# Fitting a minibinder to a Sphingobacteriaceae Hpt domain

A tyrosine, with its broad ring and hydrogen-bonding hydroxyl, marks this mostly helical site on an Hpt domain-containing protein from Sphingobacteriaceae. Every structure and binding effect described here is computed, and none has been measured.

Target sequence: MSTENEIIIDLTYLRDVASDNTEFMIEMIDIFLAQTPGYVEQLTTAVDQKDWSKMAELSHKIKPTMSFMGVESAKNTLGEIETKSRNQEDYEGIVAEFDKMKETFKMIFIKLEEKKIELIALG

Starting binder, 67 residues: QNLSFKGLSKEEAKKRLRRIREKFEAAKKNKDPAFEEIAEEAIEEAKKIGLETFAERFRKIAERYKQ

Predicted starting complex, target first:
């Protein structure tokens, strides 16, 4: 039925920073698509190894980019992972939240590729 | 409570990022002889806001536009 109320990424903040400049928006989307899989891979390794210090470090480092790009669910999940990792607690909760975030990123990558096509067409 | 960018609110960070972008784009459009300095300032401001992951990529964008 209608899924238009499901917001997994909200580009309003990026668009405001860009002043609707489509070239700038396309470049920032390209950066996100290019870098995020690598950060997810690094965090996957840290989670698999139960490396509390690395999980906290990576979560902290990645979180501002999620705020910038409007990925609120990922920002919140990284905040939880960071806190739990610093306290060395709830590893199973970390794994569950991280797995959910990885599924969300699959959808986000598809939507961002679609958005790029739209922005290129607008010139 | 909305402090998520190294002690800045989202609104304050947005204003800084917009100013950075505007200066960068104007320097590129005008072929400003100080473009490299302006690009380095943009990278440093992004790092101050906590967008270090974009700073490196931003540098690559600036190098491409310089050529």
């Amino acid at each position: 039925m209608s899924t238009e109320n499901e917001i997994i990424i909200d580009l309003t903040y990026l668009r405001d920073v860009a002043s609707d400049n489509t070239e700038f928006m396309i470049e920032m989307i390209d950066i996100f698509l290019a870098q995020t899989p690598g950060y997810v891979e690094q965090l996957t390794t840290a989670v698999d190894q139960k490396d509390w210090s690395k999980m906290a470090e990576l979560s902290h480092k990645i979180k501002p980019t999620m705020s910038f790009m409007g990925v609120e669910s990922a920002k919140n999940t990284l905040g939880e992972i960071e806190t739990k990792s610093r306290n060395q607690e709830d590893y199973e909760g970390i794994v569950a939240e991280f797995d959910k975030m990885k599924e969300t990123f699959k959808m986000i990558f598809i939507k961002l590729e679609e958005k790029k096509i739209e922005l290129i067409a607008l010139g | 409570q909305n402090l998520s960018f190294k002690g800045l609110s989202k609104e304050e960070a947005k204003k800084r990022l917009r100013r950075i972008r505007e200066k960068f784009e104007a320097a590129k459009k005008n072929k400003d002889p100080a473009f490299e300095e302006i690009a380095e300032e943009a990278i440093e401001e992004a790092k101050k806001i906590g967008l270090e992951t974009f700073a490196e990529r931003f540098r690559k964008i600036a190098e491409r536009y310089k050529q």

The tyrosine is target Y13. In the starting model, binder K10 and K14 on helix 1 lie against it and hydrogen-bond to it through their backbones. Further along that helix, L17 and R21 meet target V17. Binder loop residues F5 and L51 cover target P64, while helix 3 brings T53, F54 and R57 to the surface around target I31 and T65.

Each step applies substitutions chosen by a script to the running best binder.

## Step 1: R21A+E25F+I61L

If R21A+E25F+I61L were built, would it beat the starting design at binding the target?

Probably not; it is predicted to fall far short. Binder R21 normally hydrogen-bonds to target S19 and the V17 backbone, which alanine's side chain cannot do. Binder E25 on helix 1 and I61 on helix 3 only graze the target. The variant has no reliable pose, and the loss cannot be assigned to one substitution.

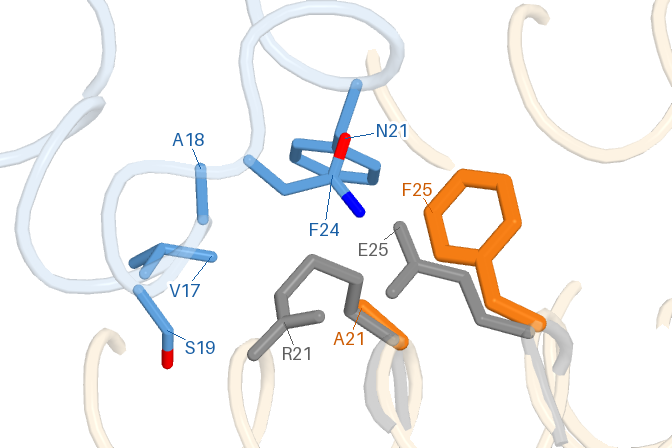
R21A and E25F laid onto the earlier pose near target V17, S19 and F24, with old side chains gray, new ones orange and target residues blue. Here and below, any dashes link polar atoms that lie close in one sampled model; the discussion ignores those that don't recur across predictions.

## Step 2: K10P+R21A

Does K10P+R21A weaken binding?

Yes, in the prediction it does. Binder P10 keeps the backbone hydrogen bond to target Y13 but loses lysine's packing there. Binder A21 retains only contact with target F24, giving up V17, A18 and S19. Both substitutions thin the contacts of helix 1, so either could be responsible.

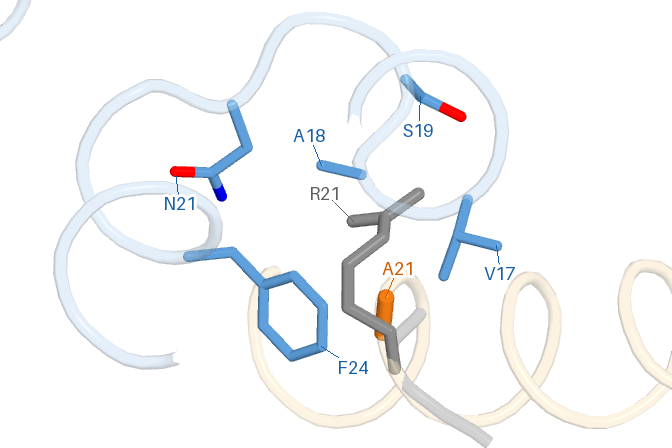
R21A beside target V17, A18, S19 and F24.

## Step 3: R18A+F54W+F58L

What is the call on R18A+F54W+F58L: keep, cut or indifferent?

Cut; predicted binding worsens sharply. Binder F54 sits among target M28, I31, T65, F68 and M69, whereas binder R18 on helix 1 and F58 on helix 3 make little or no contact. Tryptophan may be too bulky here, but with simultaneous changes and no dependable pose, that remains a guess.

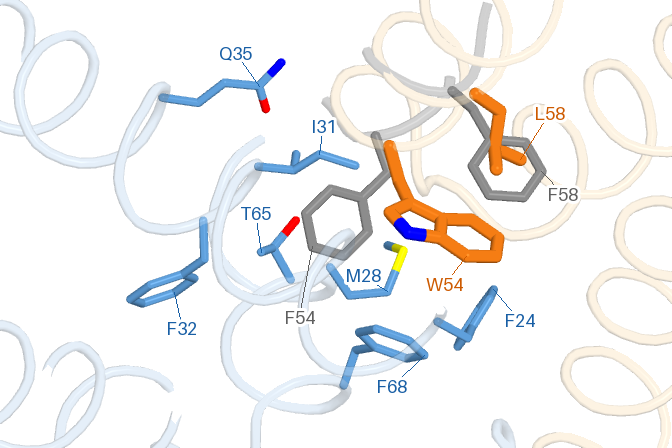
F54W and F58L overlaid on the earlier pose near target M28, I31 and F68.

## Step 4: S4P+F54M

Would S4P+F54M, once built, outdo the running best?

Most likely, yes; predicted binding improves, and both substitutions carry forward. In the binder's opening loop, P4 rests against target S67, which serine only brushed. Binder M54 trades phenylalanine's wider contacts for target F24. Proline may steady the loop, and flexible methionine may let helix 3 settle more comfortably, but their contributions are not separated.

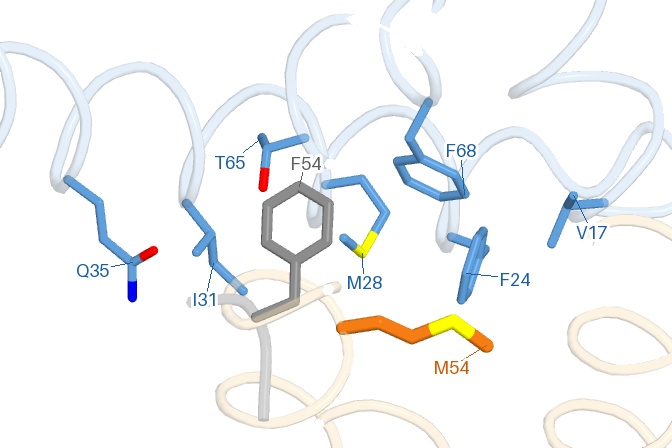
F54M among target F24, M28, I31 and F68.

## Step 5: E52D

Does E52D weaken binding?

No, modelled binding looks unaffected, so E52 stays. This glutamate at the start of binder helix 3 hardly reaches the target. The shorter aspartate forms a hydrogen bond to target Y39 and a salt bridge to K61. The cost of stripping water from these polar groups may offset the new bonds.

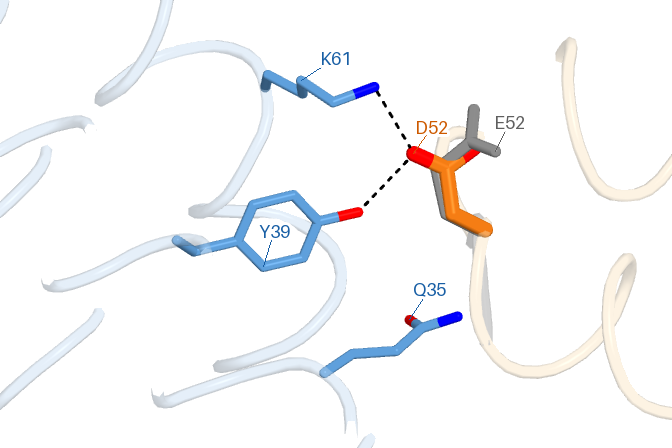
E52D with target Q35, Y39 and K61.

## Step 6: M54L

Is M54L one to keep, one to cut, or a matter of indifference?

Indifference; computed binding is flat, and M54 remains. Leucine preserves the contact with target F24 and adds M28, while binder R18 meets target V17. This hydrophobic patch seems to accept either medium-sized, nonaromatic side chain.

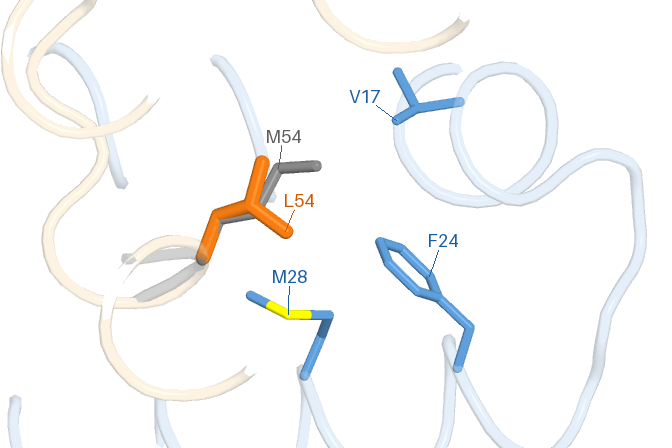
M54L next to target V17, F24 and M28.

## Step 7: R21W

Assuming R21W were built, would it bind better than the running best?

Probably not; the prediction puts it far behind. Tryptophan replaces a flexible arginine that hydrogen-bonds to target S19 and the V17 backbone and leans on A18 and F24. A rigid ring may fail to compensate in this particular binder, though no trustworthy pose emerges to show why.

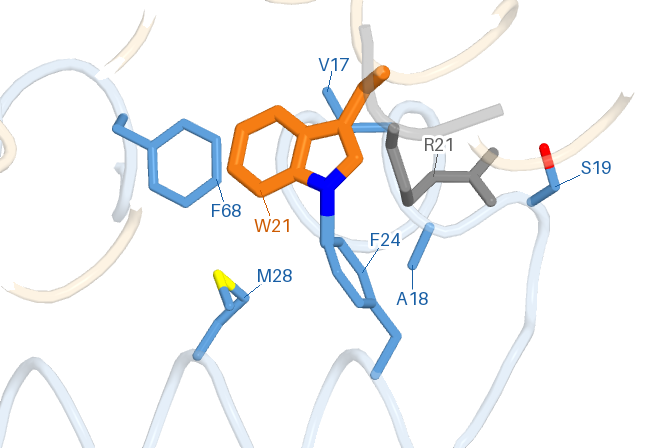
R21W near target V17, A18, S19 and F24.

## Step 8: G50M+E52N

Does G50M+E52N cost binding strength?

Yes, the predicted loss is large, and the variant cannot be placed with confidence. Binder G50, in the loop before helix 3, skims target K61, P64 and T65, and binder E52 is similarly peripheral. Glycine may permit a turn that methionine resists, but the contacts do not explain the result.

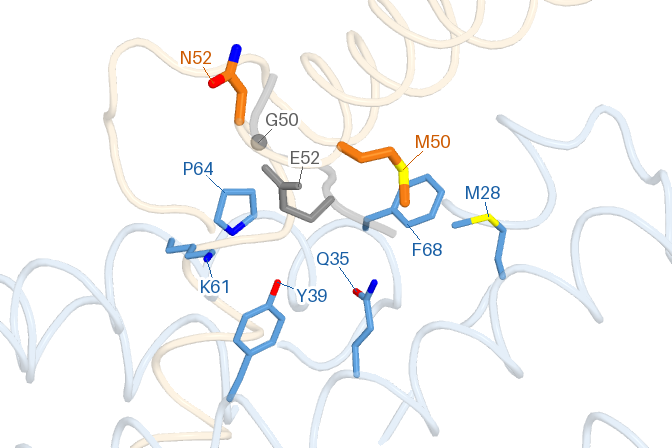
G50M and E52N superimposed on the earlier pose near target Y39, K61 and P64.

## Step 9: R57Y

Keep, cut or indifferent on R57Y?

Keep; predicted binding improves, making this the running best. On helix 3, binder R57 lies against target F24, E27, M28 and I31, with a salt bridge to E27. Tyrosine retains the packing on F24, E27 and M28, and binder K60 takes over the salt bridge. The ring plausibly suits the aromatic and sulfur-containing target side chains, while the nearby lysine satisfies the charge.

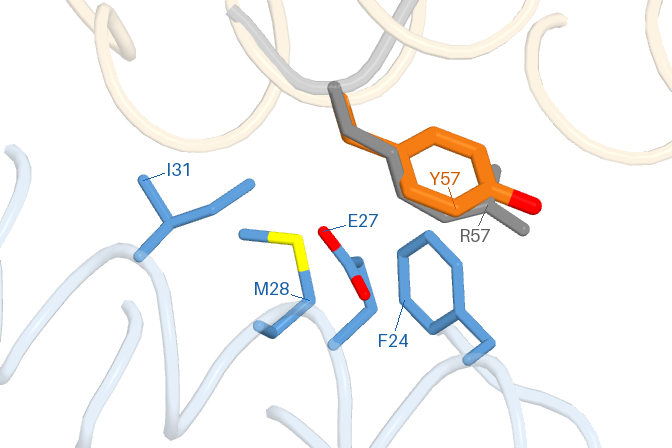
R57Y against target F24, E27, M28 and I31.

## Step 10: P4N+K10F

Would a binder carrying P4N+K10F beat the running best?

Probably not; they are predicted to be even, and the pair is dropped. Binder N4 gives up proline's contact with target S67, but F10 reaches S67 while preserving the packing and backbone hydrogen bond at target Y13. Elsewhere, binder E25 bonds to target N21 and binder K14 leaves target V17. Gains and losses may cancel.

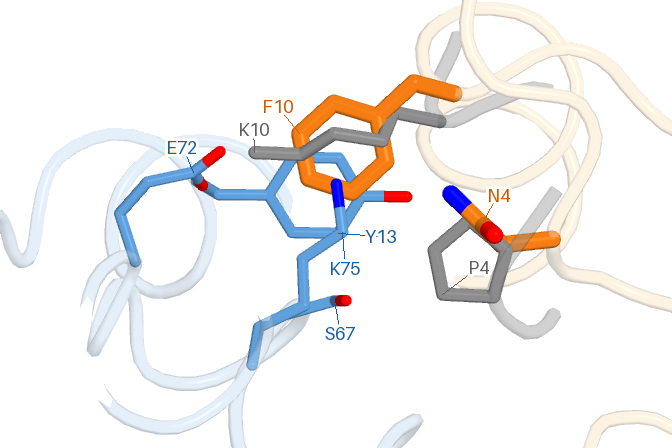
K10F and P4N around target Y13, S67 and K75.

## Step 11: K10F+R21M+Y57S

Does K10F+R21M+Y57S weaken binding?

Yes, severely, according to the prediction. Methionine cannot reproduce binder R21's hydrogen bonds to target V17, A18 and S19, and serine removes the ring covering target F24 and M28. Since K10F is tolerated in step 10, suspicion falls on the other substitutions, but there is no credible pose to inspect.

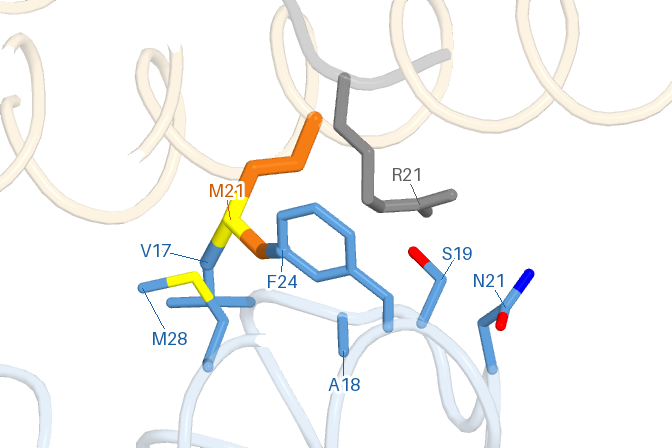
R21M near target V17, A18, S19 and F24.

## Step 12: R21W+E22M

What is the verdict on R21W+E22M: keep, cut or indifferent?

Indifferent; expected binding is level, so neither is adopted. Binder W21 exchanges arginine's hydrogen bonds for packing against target A18, N21 and F24. Its neighbour M22 makes no lasting contact, while binder R18 gains a hydrogen bond to target S19. The contrast with step 7 suggests that context matters, with Y57 or M22 perhaps making tryptophan acceptable.

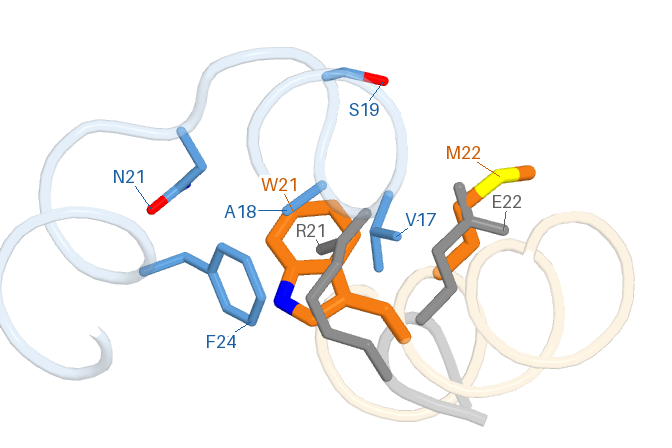
R21W and E22M beside target A18, S19, N21 and F24.

## Step 13: K6N+T53V+R64K

If K6N+T53V+R64K were made, would it surpass the running best?

Most likely, yes; it is predicted to bind better, and all three carry forward. On helix 3, binder T53 by now packs only against target I31, whereas valine also reaches F32, T65 and F68. Swapping a hydroxyl for a methyl suits that largely nonpolar surface. Binder loop position 6 stays marginal and position 64 has no steady contact, so V53 is the likeliest contributor, although it is not tested alone.

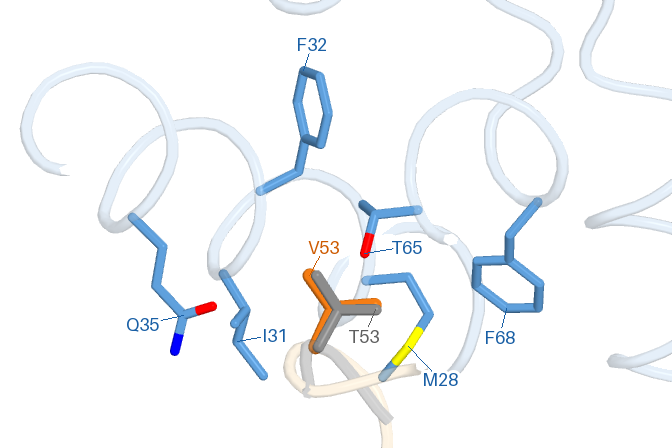
T53V among target I31, F32, T65 and F68.

## Step 14: L17E+Y57L

Does L17E+Y57L loosen the binder's hold?

Yes, modelled binding is much weaker. Binder E17 puts a charge beside hydrophobic target V17 and loses F68. Binder L57 gains target I31 but loses F24. Helix 1 also gives up hydrogen bonds from K10 to target Y13 and from R21 to target A18. The misplaced charge and the missing ring are both plausible causes.

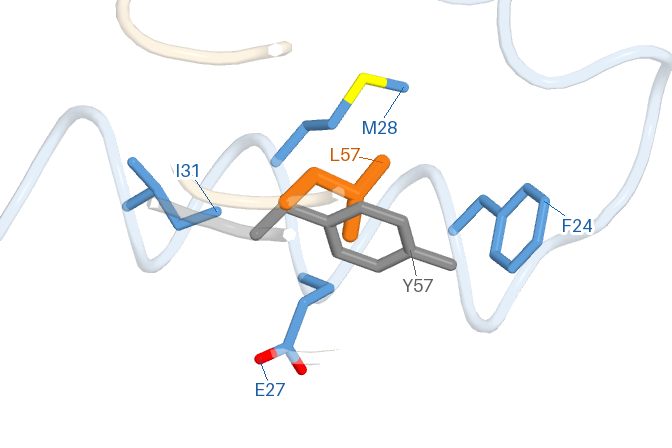
Y57L with target F24, E27, M28 and I31.

## Step 15: D32S+E52D

Keep, cut or indifferent for D32S+E52D?

Indifferent; predicted binding holds steady, and the running best stands. Binder loop position 32 has no stable target contact with either side chain. Binder D52 again bonds to target Y39 and K61, reinforcing the impression from step 5 that these polar contacts bring little net benefit.

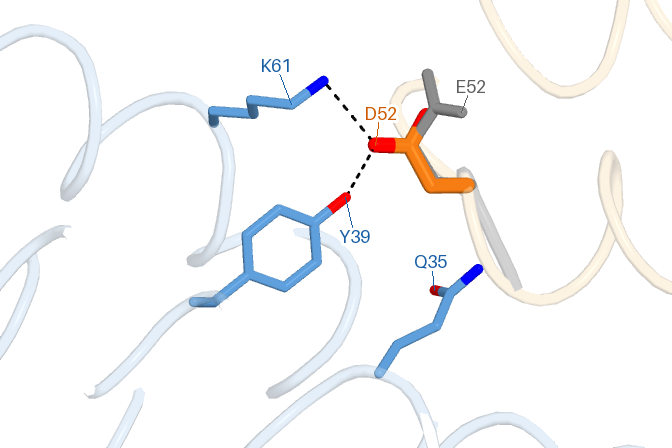
E52D facing target Q35, Y39 and K61.

## Step 16: R21A+M54F+Y57A

Would R21A+M54F+Y57A, if built, bind more tightly than the running best?

Probably not; it is expected to trail by a wide margin. Binder A21 loses arginine's hydrogen bonds, and A57 retains only target M28, so both let go of target F24. Binder F54 keeps methionine's current partners, target V17, F24, M28 and F68, and adds L14. Binder F5 also parts from target Y13 and S67. Shrinking two large side chains probably outweighs anything the new ring offers.

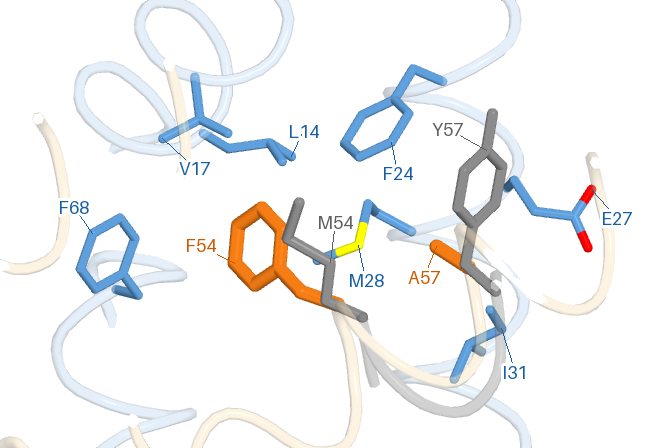
M54F and Y57A near target L14, F24, M28 and F68.

## Step 17: N2S+K14R+L51I

Does N2S+K14R+L51I weaken binding?

No, it looks unchanged in the model, and none is kept. Binder R14 loses target V17 but preserves the Y13 contacts and the salt bridge to D16. Binder I51 covers target P64 and F68 as leucine does, and S2 in the binder's opening loop scarcely touches anything. Conserving charge and hydrophobic character appears sufficient here.

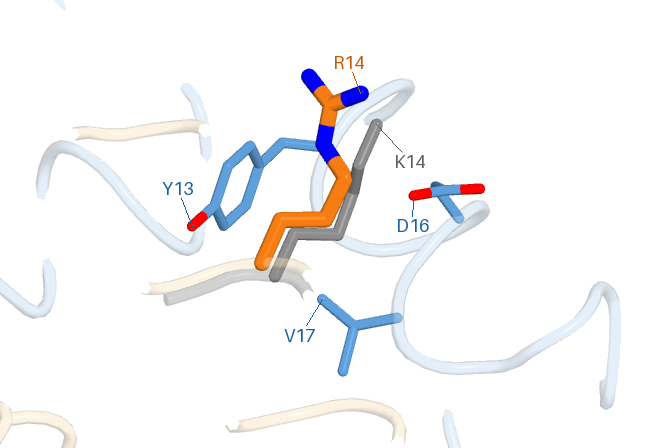
K14R alongside target Y13, D16 and V17.

## Step 18: L3Y+K15E+E25S

What is the call on L3Y+K15E+E25S: keep, cut or indifferent?

Cut; computed binding falls steeply. None of these positions, in the opening loop and helix 1, steadily contacts the target before or after. Yet the pose shifts: binder F5 loses target P64, S67 and F68, while binder K28 gains a salt bridge to target E27. The effect seems indirect, and the contacts do not identify its source.

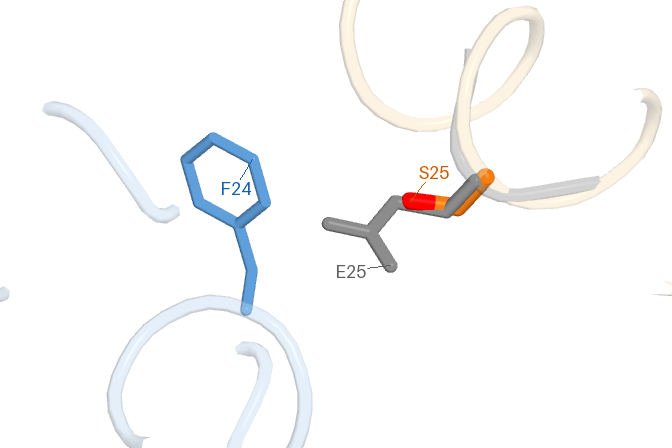
E25S near target F24, with the old binder laid onto the new pose.

## Step 19: R21M

Assuming R21M were built, would it beat the running best?

Probably not; the prediction is a tie, so R21 stays. Methionine keeps contact with target F24 but loses the hydrogen bonds to V17, A18 and S19, and binder V53 slips off target F32. Those bonds therefore seem dispensable in this design, which points toward Y57S, or the combination, as the trouble in step 11.

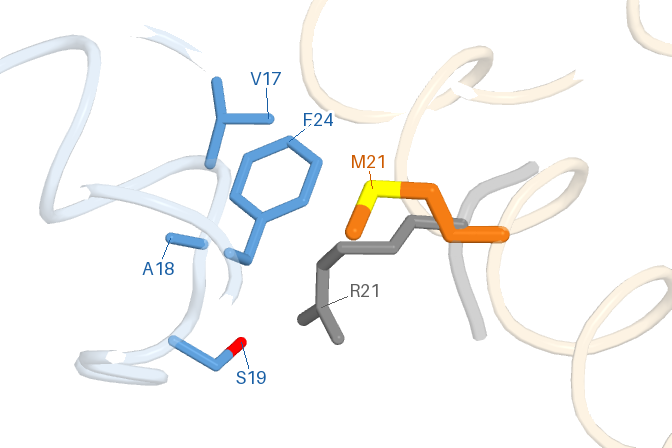
R21M beside target V17, A18, S19 and F24.

## Which design comes out ahead?

The design from step 13 does, and it is predicted to bind far better than the start, with a confidently modelled interface. It carries S4P+K6N+T53V+F54M+R57Y+R64K.

Final sequence: QNLPFNGLSKEEAKKRLRRIREKFEAAKKNKDPAFEEIAEEAIEEAKKIGLEVMAEYFRKIAEKYKQ

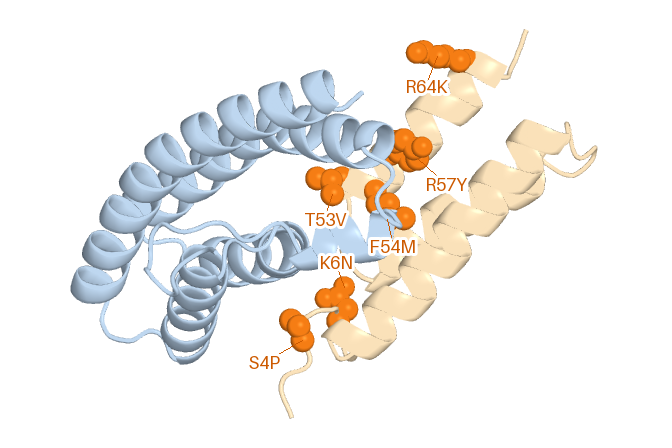
The whole final complex, with the target pale blue, the binder pale orange and side chains that differ from the start as orange spheres.

## What does this target want from a binder?

The predictions favor a hydrophobic face on helix 3: valine at 53 against target I31, F32, T65 and F68, methionine or leucine at 54 against target F24 and M28, and tyrosine at 57 over target F24, E27 and M28. Binder K60 supplies a positive partner for target E27. Only the tyrosine's benefit is isolated by a single substitution.

On helix 1, the favored designs hold target Y13 through positions 10 and 14, with lysine or arginine at 14 pairing with target D16, and keep a nonpolar L17 against target V17 and F68. Position 21 appears to want a long side chain reaching target F24: arginine and methionine both serve in the final design, while tryptophan depends on context. Binder loop residues F5 and L51 provide hydrophobic cover for target P64 and F68.

The predictions disfavor variants with alanine at 21, a smaller replacement for Y57, a charge at 17, tryptophan at 54 or methionine in place of G50, although each is seen only alongside other substitutions. They give no reward for extra polar bonds at 52, and they favor preserving the pose that seats binder F5, which even substitutions outside the interface can disturb.